User: The target is a DUF309 domain-containing protein from Chloroflexota: MIMFDDCNQPLSDEALNGIVTFNAGEYYAQHDIFEALWANTDAPIRILYKAILQVGVGYYQIQQGNLRGAIKMLRRADKWLAQLPDVCRGVDVRQLRHDAKQVHDALMQNGLDHFDMRLLTRVKLVAE

The starting minibinder is: SEEERRRAVRKFVKFFKIFIKAAKGFLPPEELEDLKRRVREYLEKGQLQKAKALHRKMKYRALEEQQRQQEQEQQNQ

Modelled complex:
Amino acid sequence: MIMFDDCNQPLSDEALNGIVTFNAGEYYAQHDIFEALWANTDAPIRILYKAILQVGVGYYQIQQGNLRGAIKMLRRADKWLAQLPDVCRGVDVRQLRHDAKQVHDALMQNGLDHFDMRLLTRVKLVAE
Amino acid sequence: SEEERRRAVRKFVKFFKIFIKAAKGFLPPEELEDLKRRVREYLEKGQLQKAKALHRKMKYRALEEQQRQQEQEQQNQ
Repeated sequence: MIMFDDCNQPLSDEALNGIVTFNAGEYYAQHDIFEALWANTDAPIRILYKAILQVGVGYYQIQQGNLRGAIKMLRRADKWLAQLPDVCRGVDVRQLRHDAKQVHDALMQNGLDHFDMRLLTRVKLVAE
Repeated sequence: SEEERRRAVRKFVKFFKIFIKAAKGFLPPEELEDLKRRVREYLEKGQLQKAKALHRKMKYRALEEQQRQQEQEQQNQ
């Protein structure tokens, strides 16, 4: 389904803004950016935008103290992330998949009690 | 065409403001002020593509710093 050649293109300006915003912990604002990208993209690359935005919504729900919402969103994000190659438009999807799964598993095991906010890592671009 | 140009500038400014807010804490304040000044100068000269190019460069710089800070934090644990 995903066109790997589309993953070899650079990120758009809007997508870069979305990632900077995500990495600043502005998870609601990044959702708005990536939702617009997803809605305005008919090509399979839109899966990258949905995957990132869903992880960010999951992290937002943790900030808001919404355990069930966070688990639900991170499960959805895993489904979107599974459809992507390990690297797409310079995004380290493998790392994002791993990090989001760690957050999900921590929530399933211990809920929000003593949740380590450092598990909410940043989206990483591969070097060069 | 003139209306399209004004829309493109408004869209750019909207995204640029979002970036400036998100980049606080990752880029030095004086660098952000210099960036705002240089972008304003390009826009006043009608040089939107130069403003976009500078903004894109600074987005990558902010991402690099965000990643560097996270890696440093993980090493200090």

Where do they meet?

Expert: Binder helices 1 and 3 lie against a target helix carrying D13, E14, L16, N17, I19, V20, N23 and A24, with several side chains converging on V20. Helix 3 also reaches the target loop from T121 to L125. Every structure and outcome here comes from computational prediction, with nothing measured in a lab.

User: What does the binder candidate F19→A/E71→L do?

Expert: F19, in helix 1, rests on target V20, while E71, in helix 3, grazes target K124. Predicted binding is greatly reduced, so the starting design remains the incumbent, the best so far. No reliable bound arrangement emerges. Removing the ring may uncover V20, but the two substitutions cannot be separated.

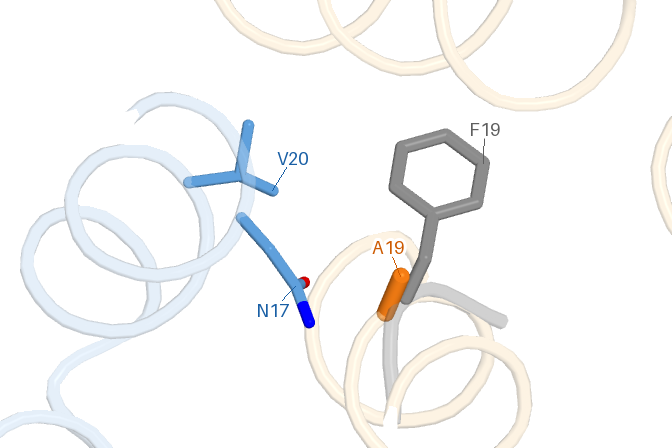
Binder F19→A beside target N17 and V20, with the old side chain gray, the new one orange and target residues blue. Only one of the repeated predictions is pictured each time, with dashes for its possible hydrogen bonds; the text goes by what most predictions agree on, which may be fewer bonds.

User: And F26→D/Q70→N?

Expert: Loop residue F26 contacts target A24 and R122. Q70, in helix 3, meets target T121 and R122, hydrogen bonding to the latter's backbone. This candidate is a much poorer predicted binder. The aspartate only brushes R122, and the asparagine lies against target K124 without that bond. Binder A62 and Q66 also leave target V20, suggesting that the smaller side chains unsettle the wider interface.

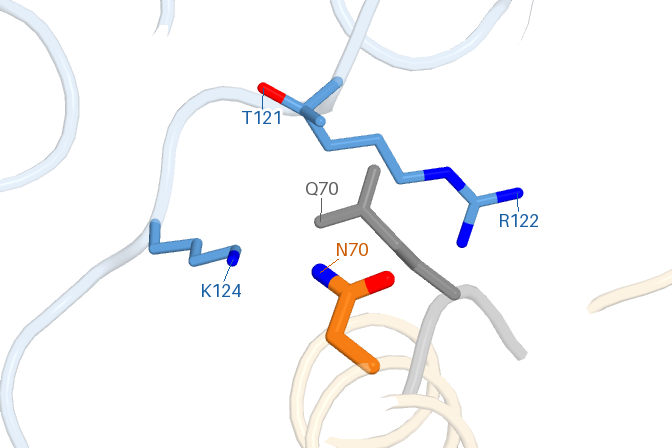
Binder Q70→N with target T121, R122 and K124.

User: What about L63→N/Q66→L?

Expert: Both are in helix 3. L63 covers target I19 and V20, and Q66 hydrogen bonds to target N23, R122 and the V20 backbone. The pair is predicted to destabilize the complex severely. N63 meets target L125 instead, while L66 touches N23 and R122 without hydrogen bonds. Neither reaches V20, a plausible cause.

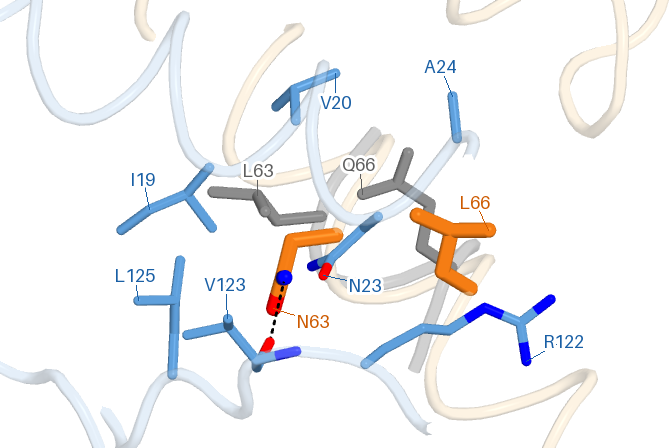
Binder L63→N/Q66→L with target I19, V20, N23, R122 and L125.

User: How does F19→L/Q70→I fare?

Expert: F19 sits on target V20, and Q70 bonds to the target's R122 backbone. Predicted binding is sharply reduced. The leucine hardly reaches V20, the isoleucine contacts target R122 and K124 without the bond, and binder F26 loses its partners. Either substitution could be responsible.

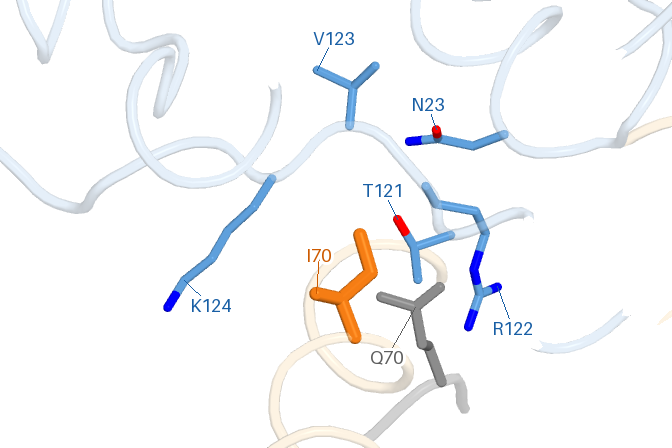
Binder Q70→I with target T121, R122 and K124.

User: What happens with F26→L/R56→W?

Expert: F26 lies against target A24 and R122. R56, in helix 3, has three target partners: a salt bridge to D13, a hydrogen bond to the L11 backbone and contact with L16. This is a far poorer predicted binder, with no dependable pose to inspect. Tryptophan cannot supply the salt bridge, though losing the ring at 26 may matter too.

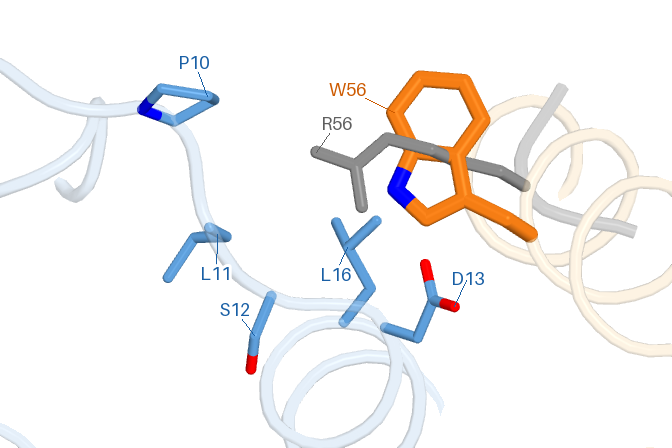
Binder R56→W with target L11, D13 and L16.

User: And Q66→N/E71→Q?

Expert: Q66 spans target V20, N23 and R122, while E71 skims target K124. Predicted binding is reduced. N66 still bonds to N23 and touches R122 but misses V20, and Q71 has no consistent partner. Asparagine, one carbon shorter than glutamine, may lack the reach.

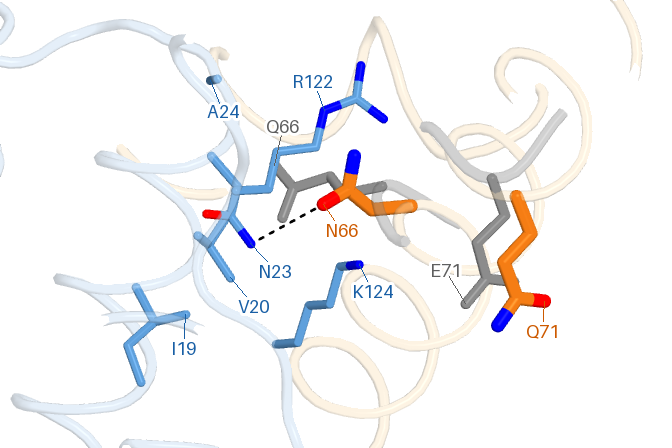
Binder Q66→N/E71→Q with target V20, N23, R122 and K124.

User: What about I18→S/Q66→M?

Expert: I18, in helix 1, lightly touches target T21 and I33, while Q66 hydrogen bonds to target V20, N23 and R122. This candidate is a better predicted binder and becomes the incumbent. S18 stays marginal. M66 lies across target V20, N23 and A24 and keeps its backbone bond to R122, while binder K59 gains contacts with target N17 and V20. A long nonpolar chain probably suits this patch, although the serine's share is unknown.

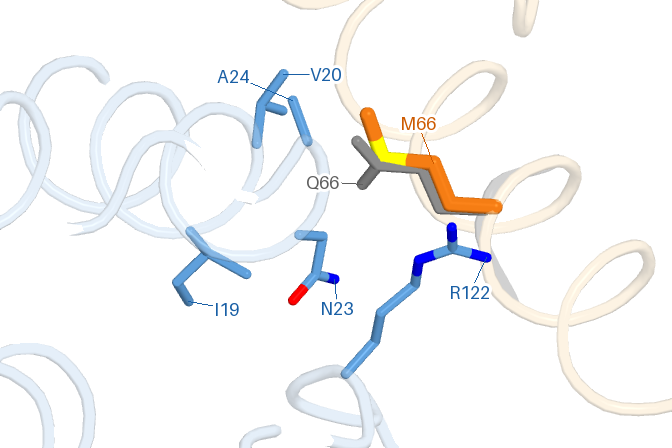
Binder Q66→M with target V20, N23, A24 and R122.

User: What does F15→M do?

Expert: F15, in helix 1, leans on target E14 and N17. Predicted binding is improved, and the substitution is carried forward. M15 keeps both partners, adds target D13 and makes a backbone hydrogen bond to N17, while binder K59 loses its bond to N17. A flexible chain may follow this polar surface more closely than a rigid ring.

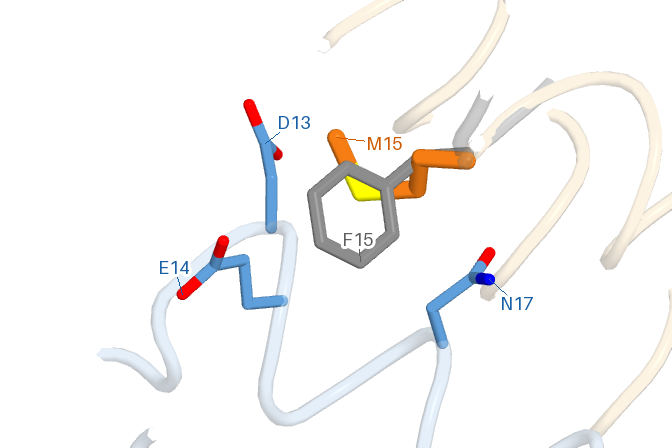
Binder F15→M with target D13, E14 and N17.

User: How about Q67→I/Q74→R?

Expert: In helix 3, Q67 contacts target K124 and Q74 just reaches target T121. Predicted binding is essentially unchanged, so the incumbent stays. I67 adds contact with target R122, and R74 remains peripheral. Extra contact at this edge apparently brings little.

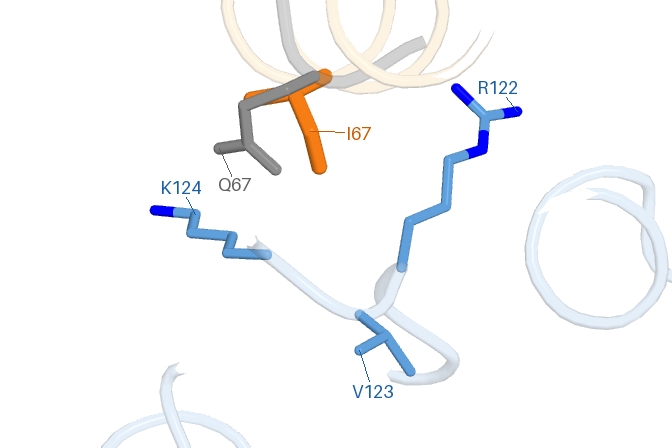
Binder Q67→I with target R122, V123 and K124.

User: And A22→N/K59→M?

Expert: A22, in helix 1, touches target V20. K59, in helix 3, forms a salt bridge and a hydrogen bond with target D13 and runs along L16, N17 and V20. The pair is predicted to stabilize the complex, and both join the incumbent. N22 hydrogen bonds to target T21 and meets A24, which binder F26 releases. M59 touches all four of lysine's partners without the polar bonds, suggesting that shape matters more than charge here.

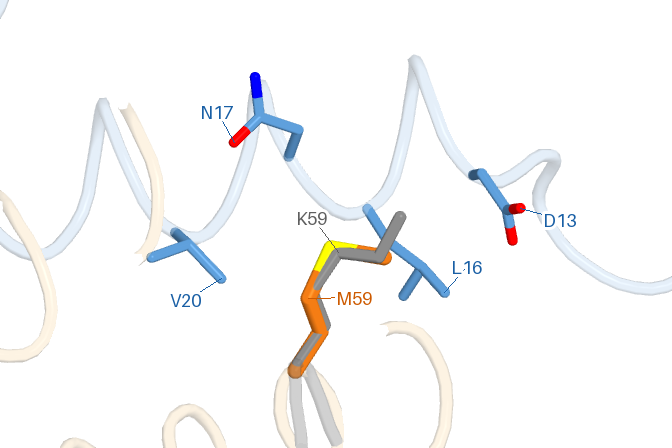
Binder K59→M with target D13, L16, N17 and V20.

User: What comes of F19→M/M59→I?

Expert: Both old residues touch target V20, and M59 also covers target D13, L16 and N17. The result is a poorer predicted binder. M19 merely brushes N17, and I59 retains only L16. The shorter, branched isoleucine probably cannot span the patch, and neither position now covers V20.

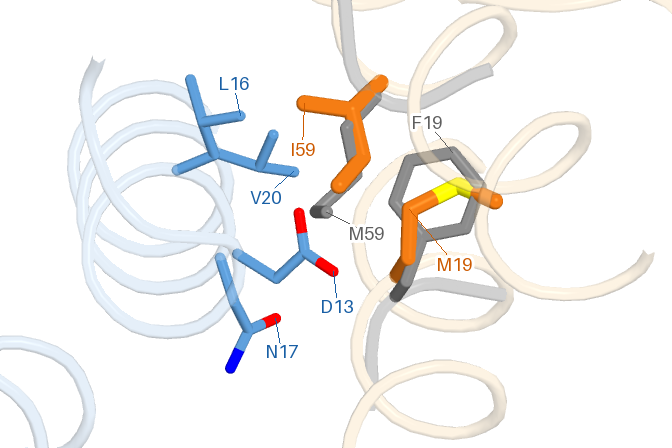
Binder F19→M/M59→I with target D13, L16, N17 and V20.

User: What about F19→Y?

Expert: F19 holds its ring against target V20. Predicted binding is about the same, and the incumbent keeps phenylalanine. Tyrosine preserves that contact, though binder Q77 loses a distant hydrogen bond to target R118. The shared aromatic ring likely explains the tolerance.

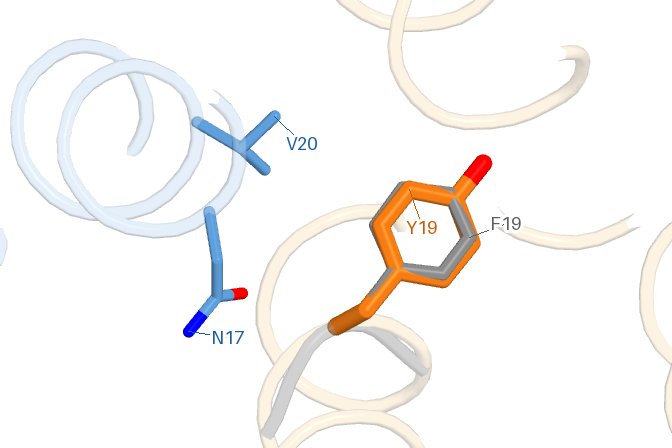
Binder F19→Y with target N17 and V20.

User: How does R56→K/M66→I compare?

Expert: R56 engages target L11, D13 and L16, and M66 engages target V20, N23, A24 and R122. These substitutions are predicted to destabilize the complex. Lysine keeps the salt bridge and L16 but loses the L11 backbone bond. Isoleucine gives up V20, A24 and the bond to R122. Preserving charge and hydrophobicity seems insufficient when reach and geometry change.

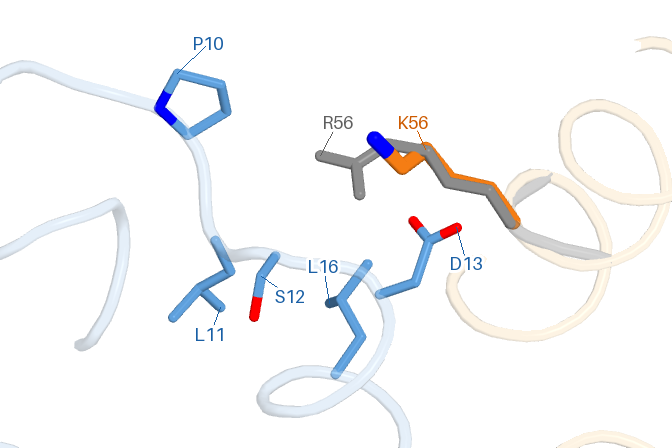
Binder R56→K with target L11, D13 and L16.

User: And L63→M/Q67→M?

Expert: L63 rests on target I19 and V20, and Q67 on target K124. Predicted binding holds roughly steady, leaving the incumbent in place. M63 keeps its partners and adds target N23 and L125, M67 stays on K124, and binder R56 slips off target L16. Covering I19 and V20 may be what counts at 63.

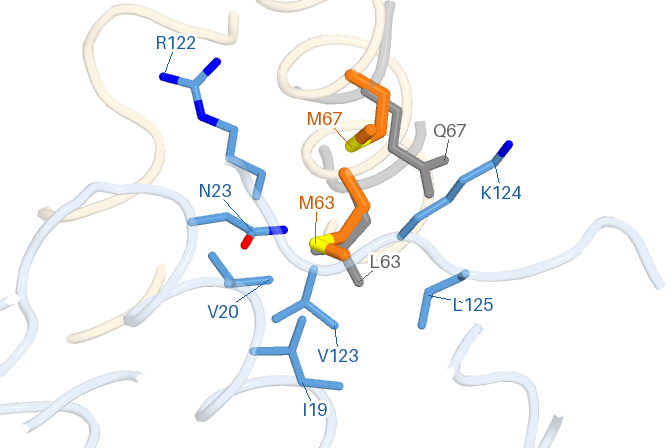
Binder L63→M/Q67→M with target I19, V20, N23, K124 and L125.

User: What does Q67→V do?

Expert: Q67 lies beside target K124. This is neither a better nor a poorer predicted binder, and it is not kept. Valine maintains the contact, and binder E71 gains a salt bridge to K124, perhaps too exposed to water to add much.

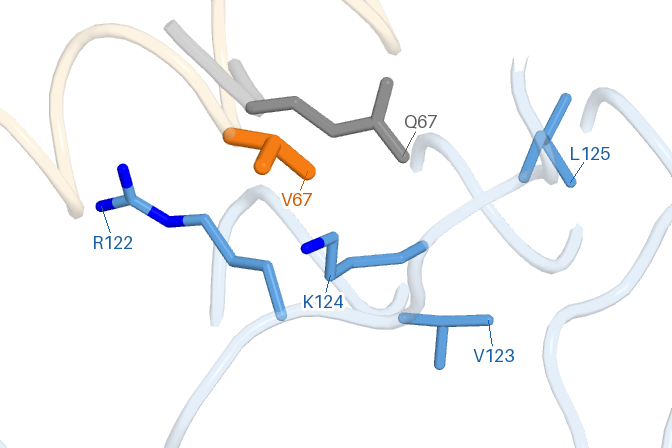
Binder Q67→V with target R122, V123, K124 and L125.

User: What about F19→N/R56→Y?

Expert: F19 covers target V20, while R56 bonds to target L11 and D13. Predicted binding is reduced. N19 still touches V20 and bonds to target N17. Y56 keeps the L11 bond but has no salt bridge. Binder N22 also loses its bond to target T21, and binder M66 leaves V20. The new hydrogen bond probably cannot repay these losses.

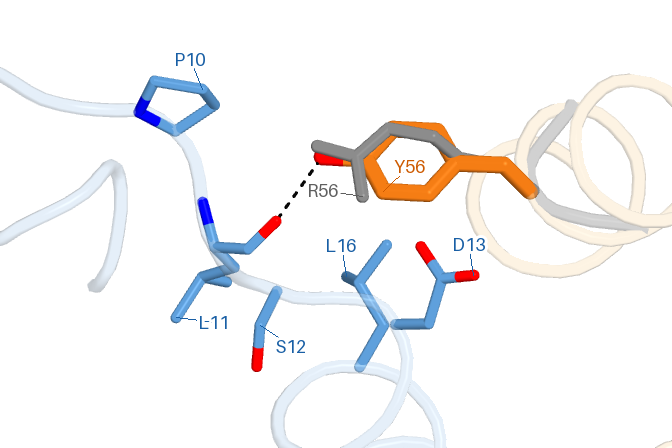
Binder R56→Y with target L11, D13 and L16.

User: How does N22→A/Q67→I fare?

Expert: N22 bonds to target T21 and touches A24, and Q67 meets target K124. Predicted binding is about unchanged, so the incumbent stands. Alanine makes only glancing contacts, binder F26 regains target A24, and I67 adds target R122. The T21 bond looks dispensable, hinting that M59 drove the earlier joint gain.

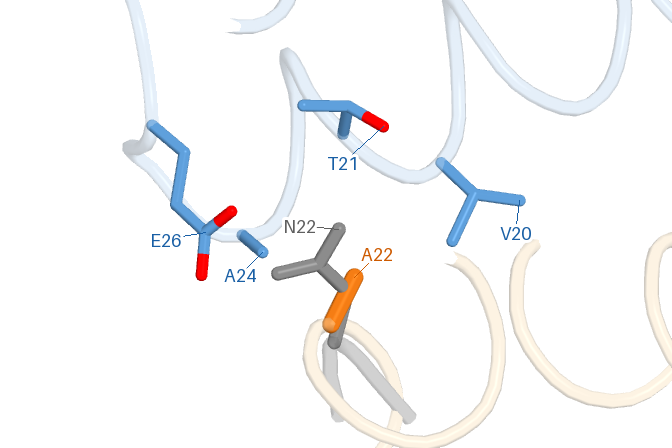
Binder N22→A with target V20, T21, A24 and E26.

User: And Y60→L/Q67→L?

Expert: Y60, in helix 3, touches target L16 and L125, while Q67 touches target K124. The candidate is a comparable predicted binder and is not adopted. L60 keeps only L16, and L67 stays on K124, so reaching L125 appears optional.

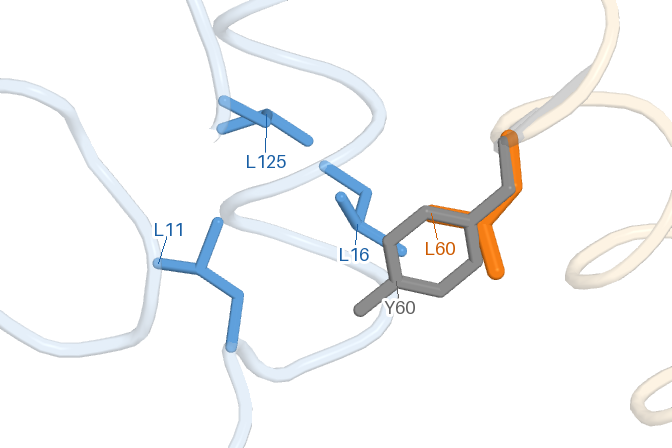
Binder Y60→L with target L11, L16 and L125.

User: Which design is best overall?

Expert: The incumbent carrying F15→M/I18→S/A22→N/K59→M/Q66→M is a far better predicted binder than the start, with a confidently modelled interface. Its sequence is: SEEERRRAVRKFVKMFKSFIKNAKGFLPPEELEDLKRRVREYLEKGQLQKAKALHRKMMYRALEEMQRQQEQEQQNQ

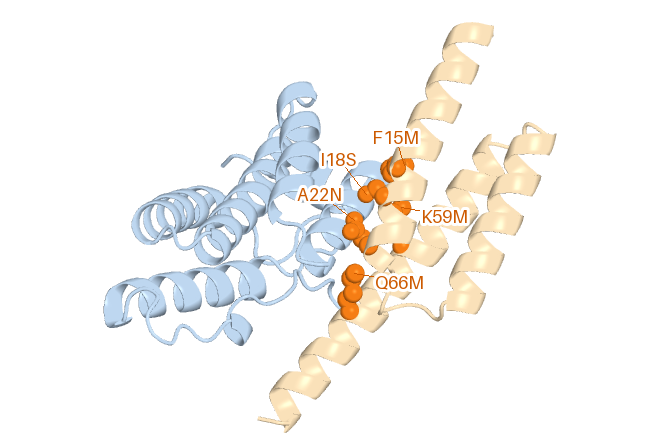
The whole final complex, with the target pale blue, the binder pale orange and side chains that differ from the start as orange spheres.

User: What does this target want from a binder?

Expert: The predictions favor nonpolar cover around target V20: an aromatic ring at binder position 19, leucine or methionine at 63, and long, flexible methionines at 59 and 66. Near target D13, they favor methionine at 15, the only gain isolated by a single substitution, and arginine at 56, which supplies both a salt bridge and a bond to the target backbone. They also support keeping binder F26 and Q70 against target R122. Binder position 67 tolerates several nonpolar residues, 22 accepts alanine or asparagine, and 60 accepts leucine or tyrosine.

They disfavor removing the ring at 19 or 26, replacing arginine at 56, putting asparagine at 63, and using shorter or branched side chains at 59, 66 or 70. Those warnings all come from paired substitutions, so each position's share remains an inference.